# Editing a nanobody against the exodeoxyribonuclease 7 small subunit

The target is the exodeoxyribonuclease 7 small subunit from Oscillospiraceae.

Target sequence: MKELNDKMDFEEAYTALREVVAQLEDPKNKIEDNIALYEKACRLVLFCRRKLDEAKMQITDINERIAQLKDSGDKIFEEEA

Starting nanobody, numbered sequentially along the chain: QLQLQESGPGLVKPSETLSLTCTVSGGSVSDDFYVWGWIRQPPGKGLEWIGHILLGVSPRYNPSLENRVTISVDTSKNQFSLKLSSVTAADTAVYYCARGPALSGSPESFNYRGQGTLVTVSS

In silico complex, binder last:
Amino acid sequence: MKELNDKMDFEEAYTALREVVAQLEDPKNKIEDNIALYEKACRLVLFCRRKLDEAKMQITDINERIAQLKDSGDKIFEEEA
Amino acid sequence: QLQLQESGPGLVKPSETLSLTCTVSGGSVSDDFYVWGWIRQPPGKGLEWIGHILLGVSPRYNPSLENRVTISVDTSKNQFSLKLSSVTAADTAVYYCARGPALSGSPESFNYRGQGTLVTVSS
């Protein structure tokens, strides 16, 4: 089982994906390199999707916290200027 | 915390082979999402990409060096290495091992690097 590196951010992974895809277009590649590159591209797609799903969950959590703060502190926030 | 540490001789005679090892801690060279590579900085000059390896894919090298450079990985020791053959005084530089997310041949594509080790080519 291969472990994913959770410290790679979405932008880094997306850049890597585009470069792997560009590399697959090189007609000088051996078939073995292209198979390995394709496999890495598929894994990068899954990694990028996982990062997007994590971001969606974090936004949901932030919205819930804001709703809770708004419920408990509406008058205070409204009076600040 | 990912750490990369260069090791190897600091002095190499002309025409011999420069050999460096990068020891990885806080991460794994088996992590094939990243490229693992080498860059160098000759005295008074900017960074120069030497080459990189994406595990399972043939290594890629700077075209100006490709006839003399070999990069390899030892997953059992969590290390990767550089061999640069037939060195001259022009190969005197600070050598850095590095990791990055991208396959481009640019030093800026690496987002982690070691402290660097000076290798001097002199008789």

Every structure and effect described here comes from a computed prediction of the interface, not from measurement.

## 1. Position 31

The first candidate puts asparagine in place of Asp31, a residue in the binder's CDR1 that only grazes target Asn5. What does this edit do to the predicted strength of the complex?

It strengthens it, and the candidate becomes the incumbent, the design on which further edits are made. Asn31 still only grazes target Asn5, but binder Tyr34 and Ala102 now rest against target Glu12 and Glu19, respectively, while binder Val57 leaves target Lys40. Shedding a negative charge may help against this acidic target, though the local contacts do not explain the gain.

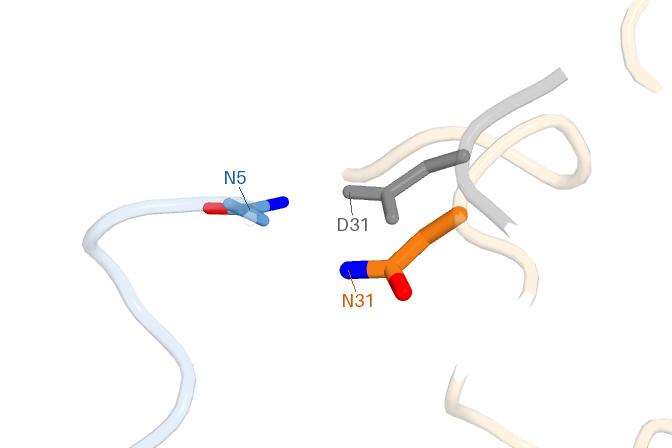
Asparagine (orange) in place of binder Asp31 (gray), with target Asn5 (blue). Dashes in these pictures mark polar contacts in a single prediction; the discussion ignores those that don't recur across predictions.

## 2. Positions 56 and 104

This candidate has lysine in place of Gly56 in CDR2 and glycine in place of Ser104 in CDR3. Gly56 brushes target Asp33 and Ala36, and Ser104 makes a backbone hydrogen bond to target Glu19. In the computational model, does the pair tighten or loosen the complex?

It loosens it. Lys56 adds no firm contact, and Gly104 loses the bond to Glu19. Binder Tyr34 trades target Glu12 for the backbone of target Met8, and binder Leu55 loses its bond to target Lys40. This candidate alone cannot show which edit is responsible.

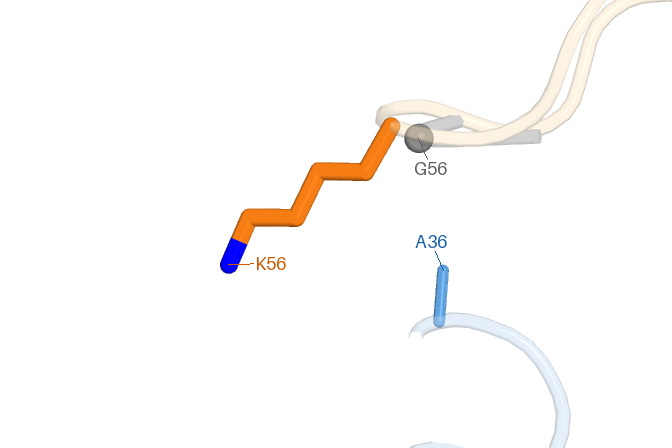
Lysine in place of binder Gly56, with target Ala36.

## 3. Position 55

Leu55 in the binder's CDR2 makes a backbone hydrogen bond to target Lys40. With glutamate in place of Leu55, would the modelled complex be more or less stable?

Less stable. The bond survives, and binder Leu103 even gains a backbone hydrogen bond to target Glu19, so the contacts leave the loss unexplained. The new charge finds no salt bridge and may be costly to withdraw from water.

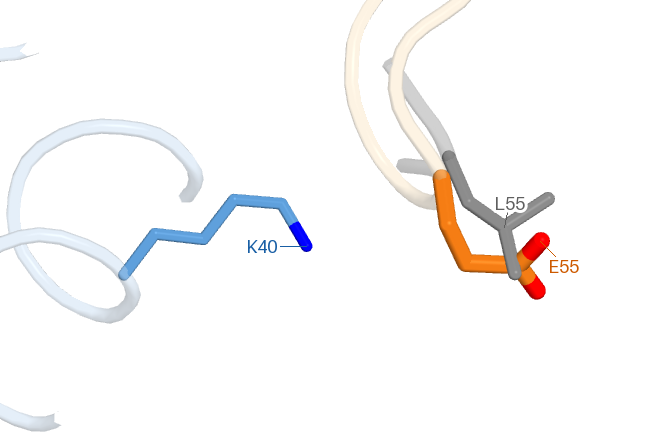
Glutamate in place of binder Leu55, with target Lys40.

## 4. Positions 101 and 102

In the binder's CDR3, Pro101 lies against target Glu12 and Thr15, and Ala102 against target Glu19. If we put lysine in place of Pro101 and arginine in place of Ala102, do we lose predicted affinity?

Yes, it falls, and the model cannot place the binder reliably. Although the positive charges look complementary to the glutamates, two long side chains may not fit so close to the target helix.

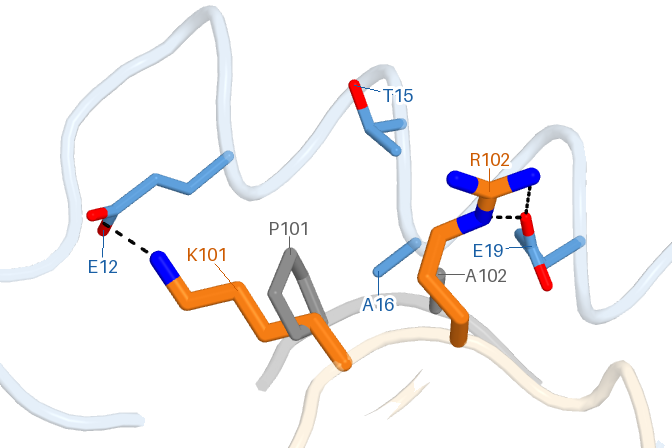
Lysine and arginine in place of binder Pro101 and Ala102, with target Glu12, Thr15, Ala16 and Glu19.

## 5. Positions 31 and 33

Binder Asn31 skims target Asn5, while binder Phe33 nestles among target Leu4, Met8, Arg43 and Leu44. Would tyrosine in place of Asn31, with glutamine in place of Phe33, be expected to give a better binder than the incumbent?

No, a worse one. Tyr31 reaches target Lys2, but Gln33 keeps only target Met8 and Leu44. Taking an aromatic ring out of a largely hydrophobic patch is a plausible cause, though the two edits are not separated.

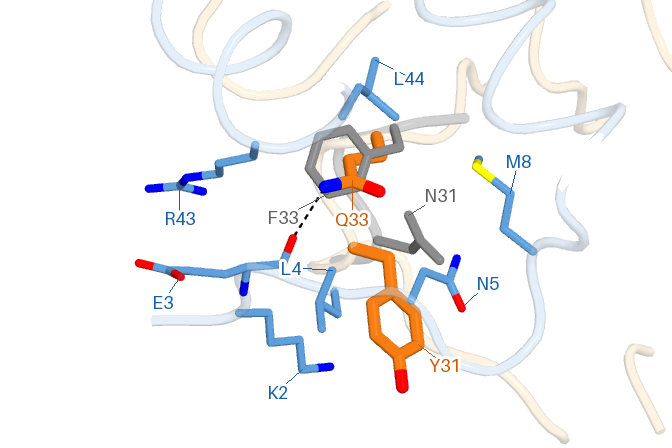
Tyrosine and glutamine in place of binder Asn31 and Phe33, with target Lys2, Leu4, Met8, Arg43 and Leu44.

## 6. Position 104

Glycine in place of Ser104 now comes alone, at the binder residue that makes a backbone hydrogen bond to target Glu19. What does it do to the computed strength of the complex?

Nothing notable, and the incumbent stays. Gly104 hardly meets Glu19, so that bond appears dispensable. This points to lysine at binder position 56, alone or in combination, as the trouble in the second candidate.

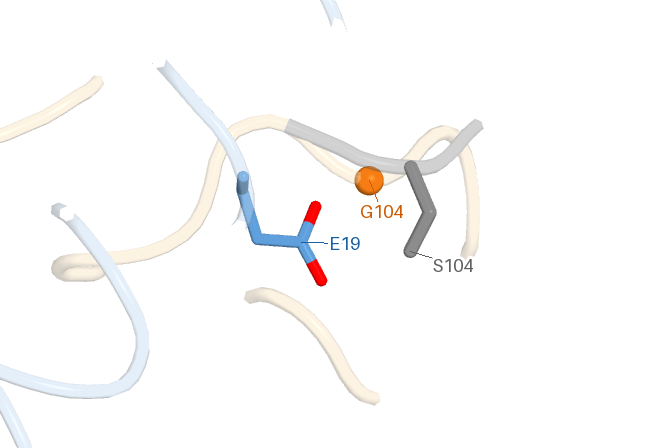
Glycine in place of binder Ser104, with target Glu19.

## 7. Positions 30 and 32

Binder Ser30 has only a glancing contact with target Lys2. Binder Asp32 forms salt bridges with target Lys40 and Arg43, plus a backbone hydrogen bond to that Lys40. Do glutamate in place of Ser30 and asparagine in place of Asp32 tighten or loosen the modelled complex?

They loosen it greatly, leaving no dependable binding arrangement. Neutral asparagine cannot form salt bridges, which probably matters, but the glutamate may contribute too.

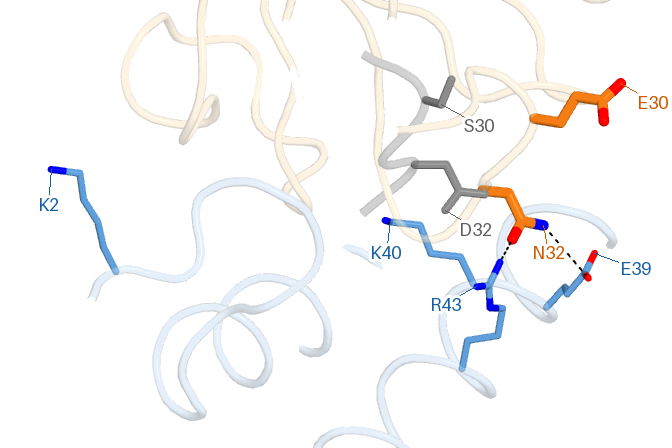
Glutamate and asparagine in place of binder Ser30 and Asp32, with target Lys2, Glu39, Lys40 and Arg43.

## 8. Position 54

Leu54 in the binder's CDR2 leans on target Lys40. If glutamine went in place of Leu54, would the predicted complex be more or less stable?

Less stable. Gln54 still meets Lys40, but binder Tyr34 no longer packs against target Glu12. A polar amide may be a poorer partner than leucine for the hydrocarbon stem of the lysine.

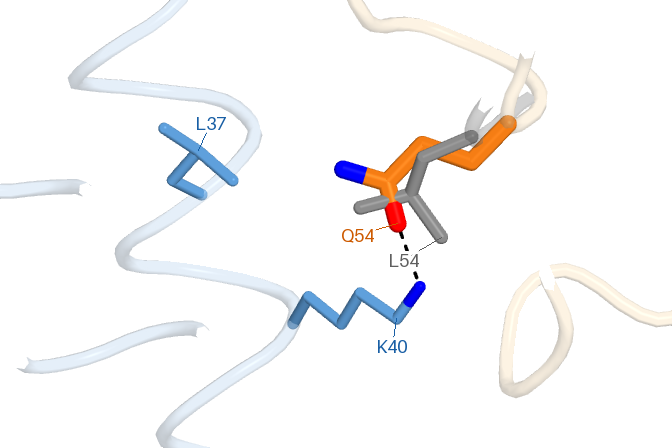
Glutamine in place of binder Leu54, with target Leu37 and Lys40.

## 9. Positions 58 and 101

Ser58 in the binder's CDR2 holds target Asp33 through backbone and side-chain hydrogen bonds, and binder Pro101 contacts target Glu12 and Thr15. With leucine in place of Ser58 and threonine in place of Pro101, do we lose computed affinity?

Yes, it falls steeply, and the binder's position becomes uncertain. Leucine has no hydroxyl to offer Asp33, and threonine brings a polar group to a packing site. Either or both could account for the drop.

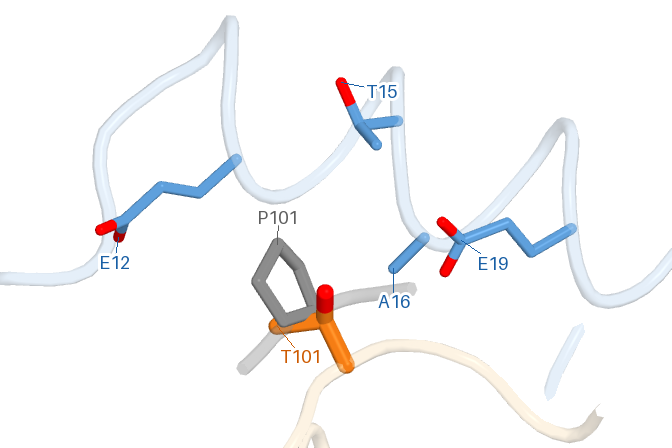
Threonine in place of binder Pro101, with target Glu12, Thr15, Ala16 and Glu19.

## 10. Position 33

The ring of binder Phe33 sits against target Leu4, Met8, Arg43 and Leu44. Would aspartate in place of Phe33 give us a better predicted binder than we have now?

No, a worse one, with no trustworthy structure to inspect. Aspartate could in principle pair with Arg43, but a small charged group probably cannot replace the ring's hydrophobic packing. This single edit supports the suspicion about glutamine at the same position.

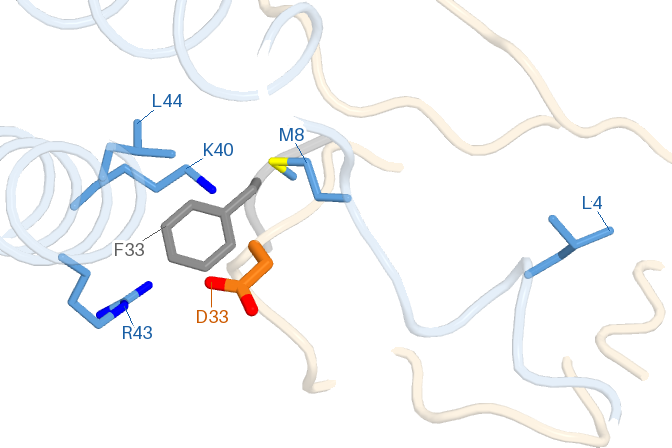
Aspartate in place of binder Phe33, with target Leu4, Met8, Arg43 and Leu44.

## 11. Position 54

This candidate puts aspartate in place of Leu54, the binder residue lying along target Lys40. What happens to the modelled strength of the complex?

It weakens, and the model settles on no convincing arrangement. Together with the glutamine result, this suggests that the site needs nonpolar surface, even with a positive charge close by.

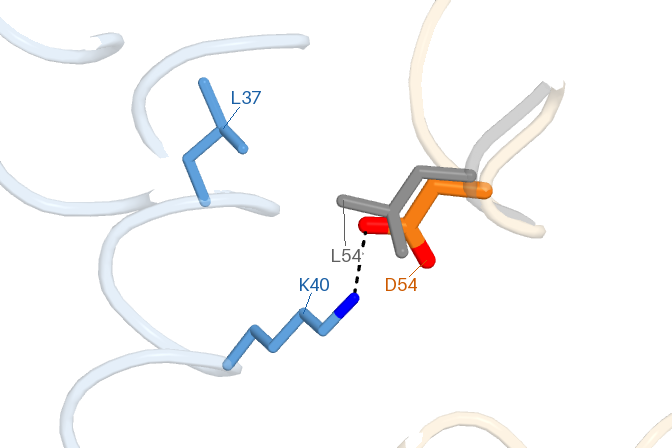
Aspartate in place of binder Leu54, with target Leu37 and Lys40.

## 12. Position 32

Binder Asp32 pairs its charge with target Lys40 and Arg43. In the model, does tyrosine in place of Asp32 tighten or loosen the complex?

It loosens it, and the new contacts are too uncertain to read. Tyrosine is bulky and, like the asparagine tried earlier, uncharged. Both results fit a need for a carboxylate facing these basic residues.

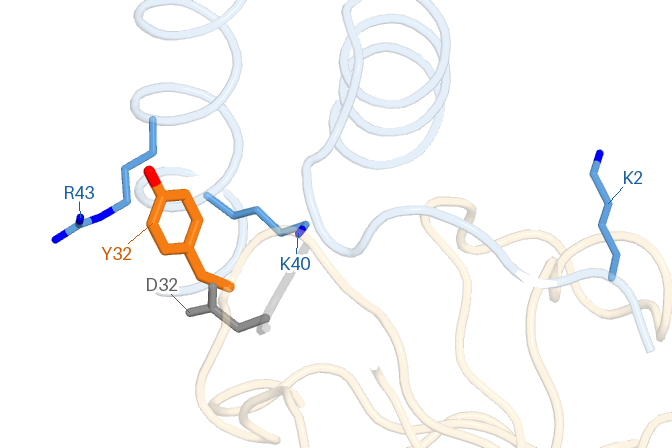
Tyrosine in place of binder Asp32, with target Lys2, Lys40 and Arg43.

## 13. Positions 34 and 54

Tyr34 in the binder's CDR1 presses against target Met8 and Glu12 and hydrogen bonds to the latter, while binder Leu54 touches target Lys40. With asparagine in place of Tyr34 and tryptophan in place of Leu54, would the computed complex be more or less stable?

About equally stable, so neither edit is kept. Asn34 makes no lasting contact, whereas Trp54 spreads across target Ala16, Glu19, Val20, Leu37 and Lys40. Among other shifts, Lys40 loses its salt bridge to binder Asp32 and its bond to binder Leu55. The broader packing may offset these losses, but neither edit is tested alone.

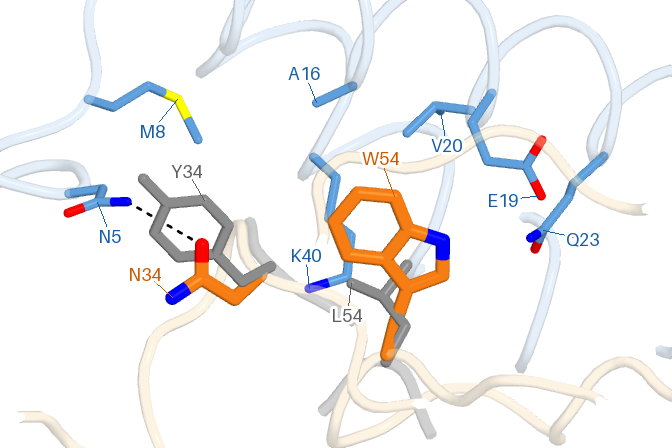
Asparagine and tryptophan in place of binder Tyr34 and Leu54, with target Met8, Ala16, Glu19, Val20 and Lys40.

## 14. Position 101

Binder Pro101 sits on the target helix at Glu12 and Thr15. If we put glycine in place of Pro101, do we lose predicted affinity?

Yes, it falls. Gly101 only brushes target Ala16 and Glu19, and binder Leu103 comes away from target Val20. Removing the side chain probably leaves a gap and may make CDR3 more flexible.

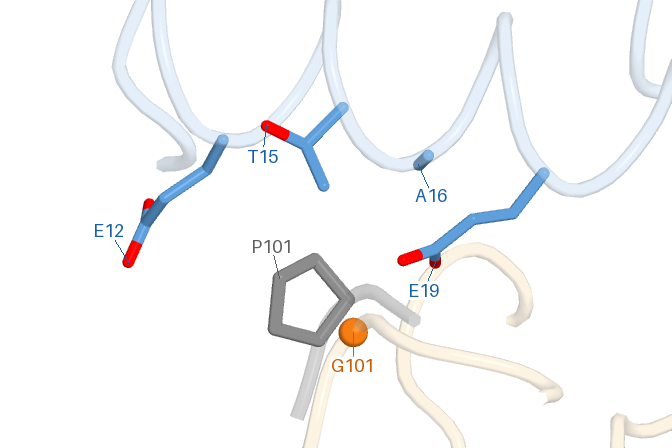
Glycine in place of binder Pro101, with target Glu12, Thr15, Ala16 and Glu19.

## 15. Positions 28 and 54

Ser28 in the binder's CDR1 has no consistent contact with the target, and binder Leu54 rests on target Lys40. Would arginine in place of Ser28 and phenylalanine in place of Leu54 be expected to improve on the incumbent?

Yes, this is a better predicted binder, and both edits carry forward. Arg28 merely skims target Asp6, while Phe54 spans target Val20, Leu37 and Lys40. Binder Arg99 gains a salt bridge with target Glu12, and binder Val57 returns to target Lys40. Against that, binder Asp32 nears the like-charged target Glu39, and binder Arg60 stops packing against target Gln23. The ring's wider hydrophobic contact is a likely benefit, but the credit cannot be divided between the edits.

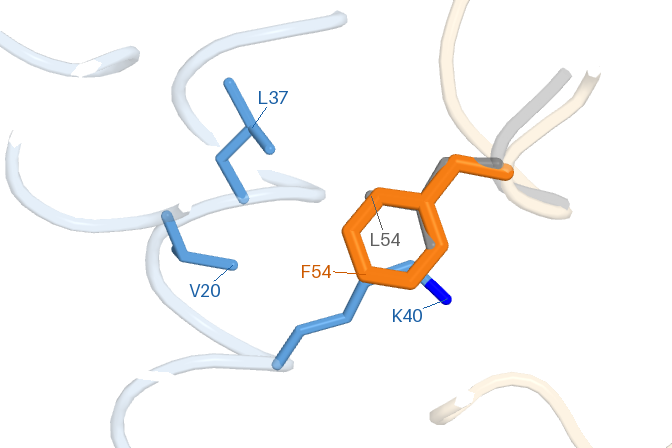
Phenylalanine in place of binder Leu54, with target Val20, Leu37 and Lys40.

## 16. Position 101

In the new incumbent, binder Pro101 still lies against target Glu12 and Thr15. What does valine in place of Pro101 do to the predicted strength of the complex?

It strengthens it greatly, and the edit is kept. Val101 fits against target Thr15 and Ala16. The gain comes even though binder Ser104 and Asn111 lose their hydrogen bonds to target Glu19 and Glu12, respectively. A compact, branched, nonpolar side chain may match this helix face better, and removing proline's backbone constraint may also help.

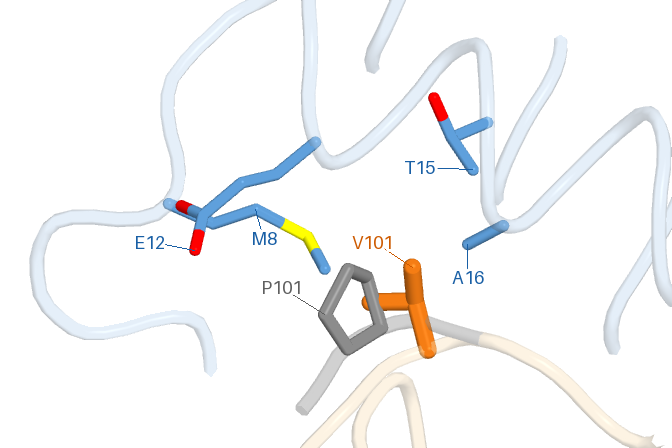
Valine in place of binder Pro101, with target Met8, Glu12, Thr15 and Ala16.

## What the predictions favor

The best design is candidate 16, which carries Arg28, Asn31, Phe54 and Val101 and is predicted to bind far better than the starting nanobody.

Final sequence: QLQLQESGPGLVKPSETLSLTCTVSGGRVSNDFYVWGWIRQPPGKGLEWIGHIFLGVSPRYNPSLENRVTISVDTSKNQFSLKLSSVTAADTAVYYCARGVALSGSPESFNYRGQGTLVTVSS

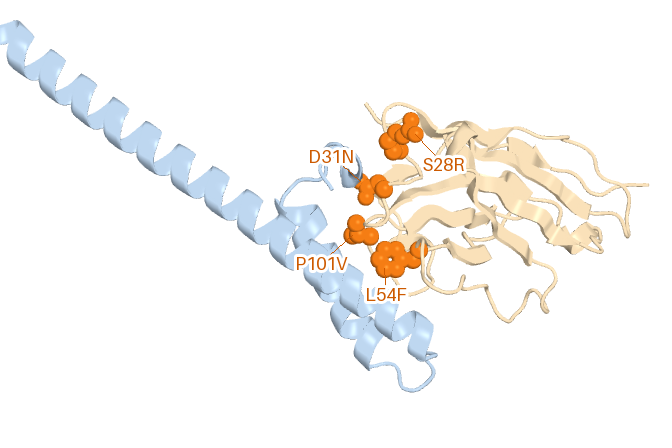
The whole final complex, with the target pale blue, the binder pale orange and the side chains that differ from the start as orange spheres.

The predictions favor nonpolar side chains sized to their sites. Binder position 33 suits an aromatic ring against target Met8, Arg43 and Leu44. Position 54 suits a large hydrophobic group reaching target Val20, Leu37 and Lys40, though phenylalanine is tested only alongside Arg28. Position 101 does best with valine against target Thr15 and Ala16.

Among polar residues, the model prefers aspartate at binder position 32, facing target Lys40 and Arg43, and asparagine over aspartate at position 31. The best design also keeps binder Tyr34 and Arg99 on target Glu12, binder Ser58 on target Asp33, and binder Leu103 on target Glu19, Val20 and Gln23, although their separate contributions are untested.

In the binder, the predictions argue against removing the charge at 32, placing glutamine or aspartate at 33 or 54, or using glutamate at 55, glycine at 101 and probably lysine at 56. An opposite charge nearby on the target is not enough reason to give up hydrophobic packing.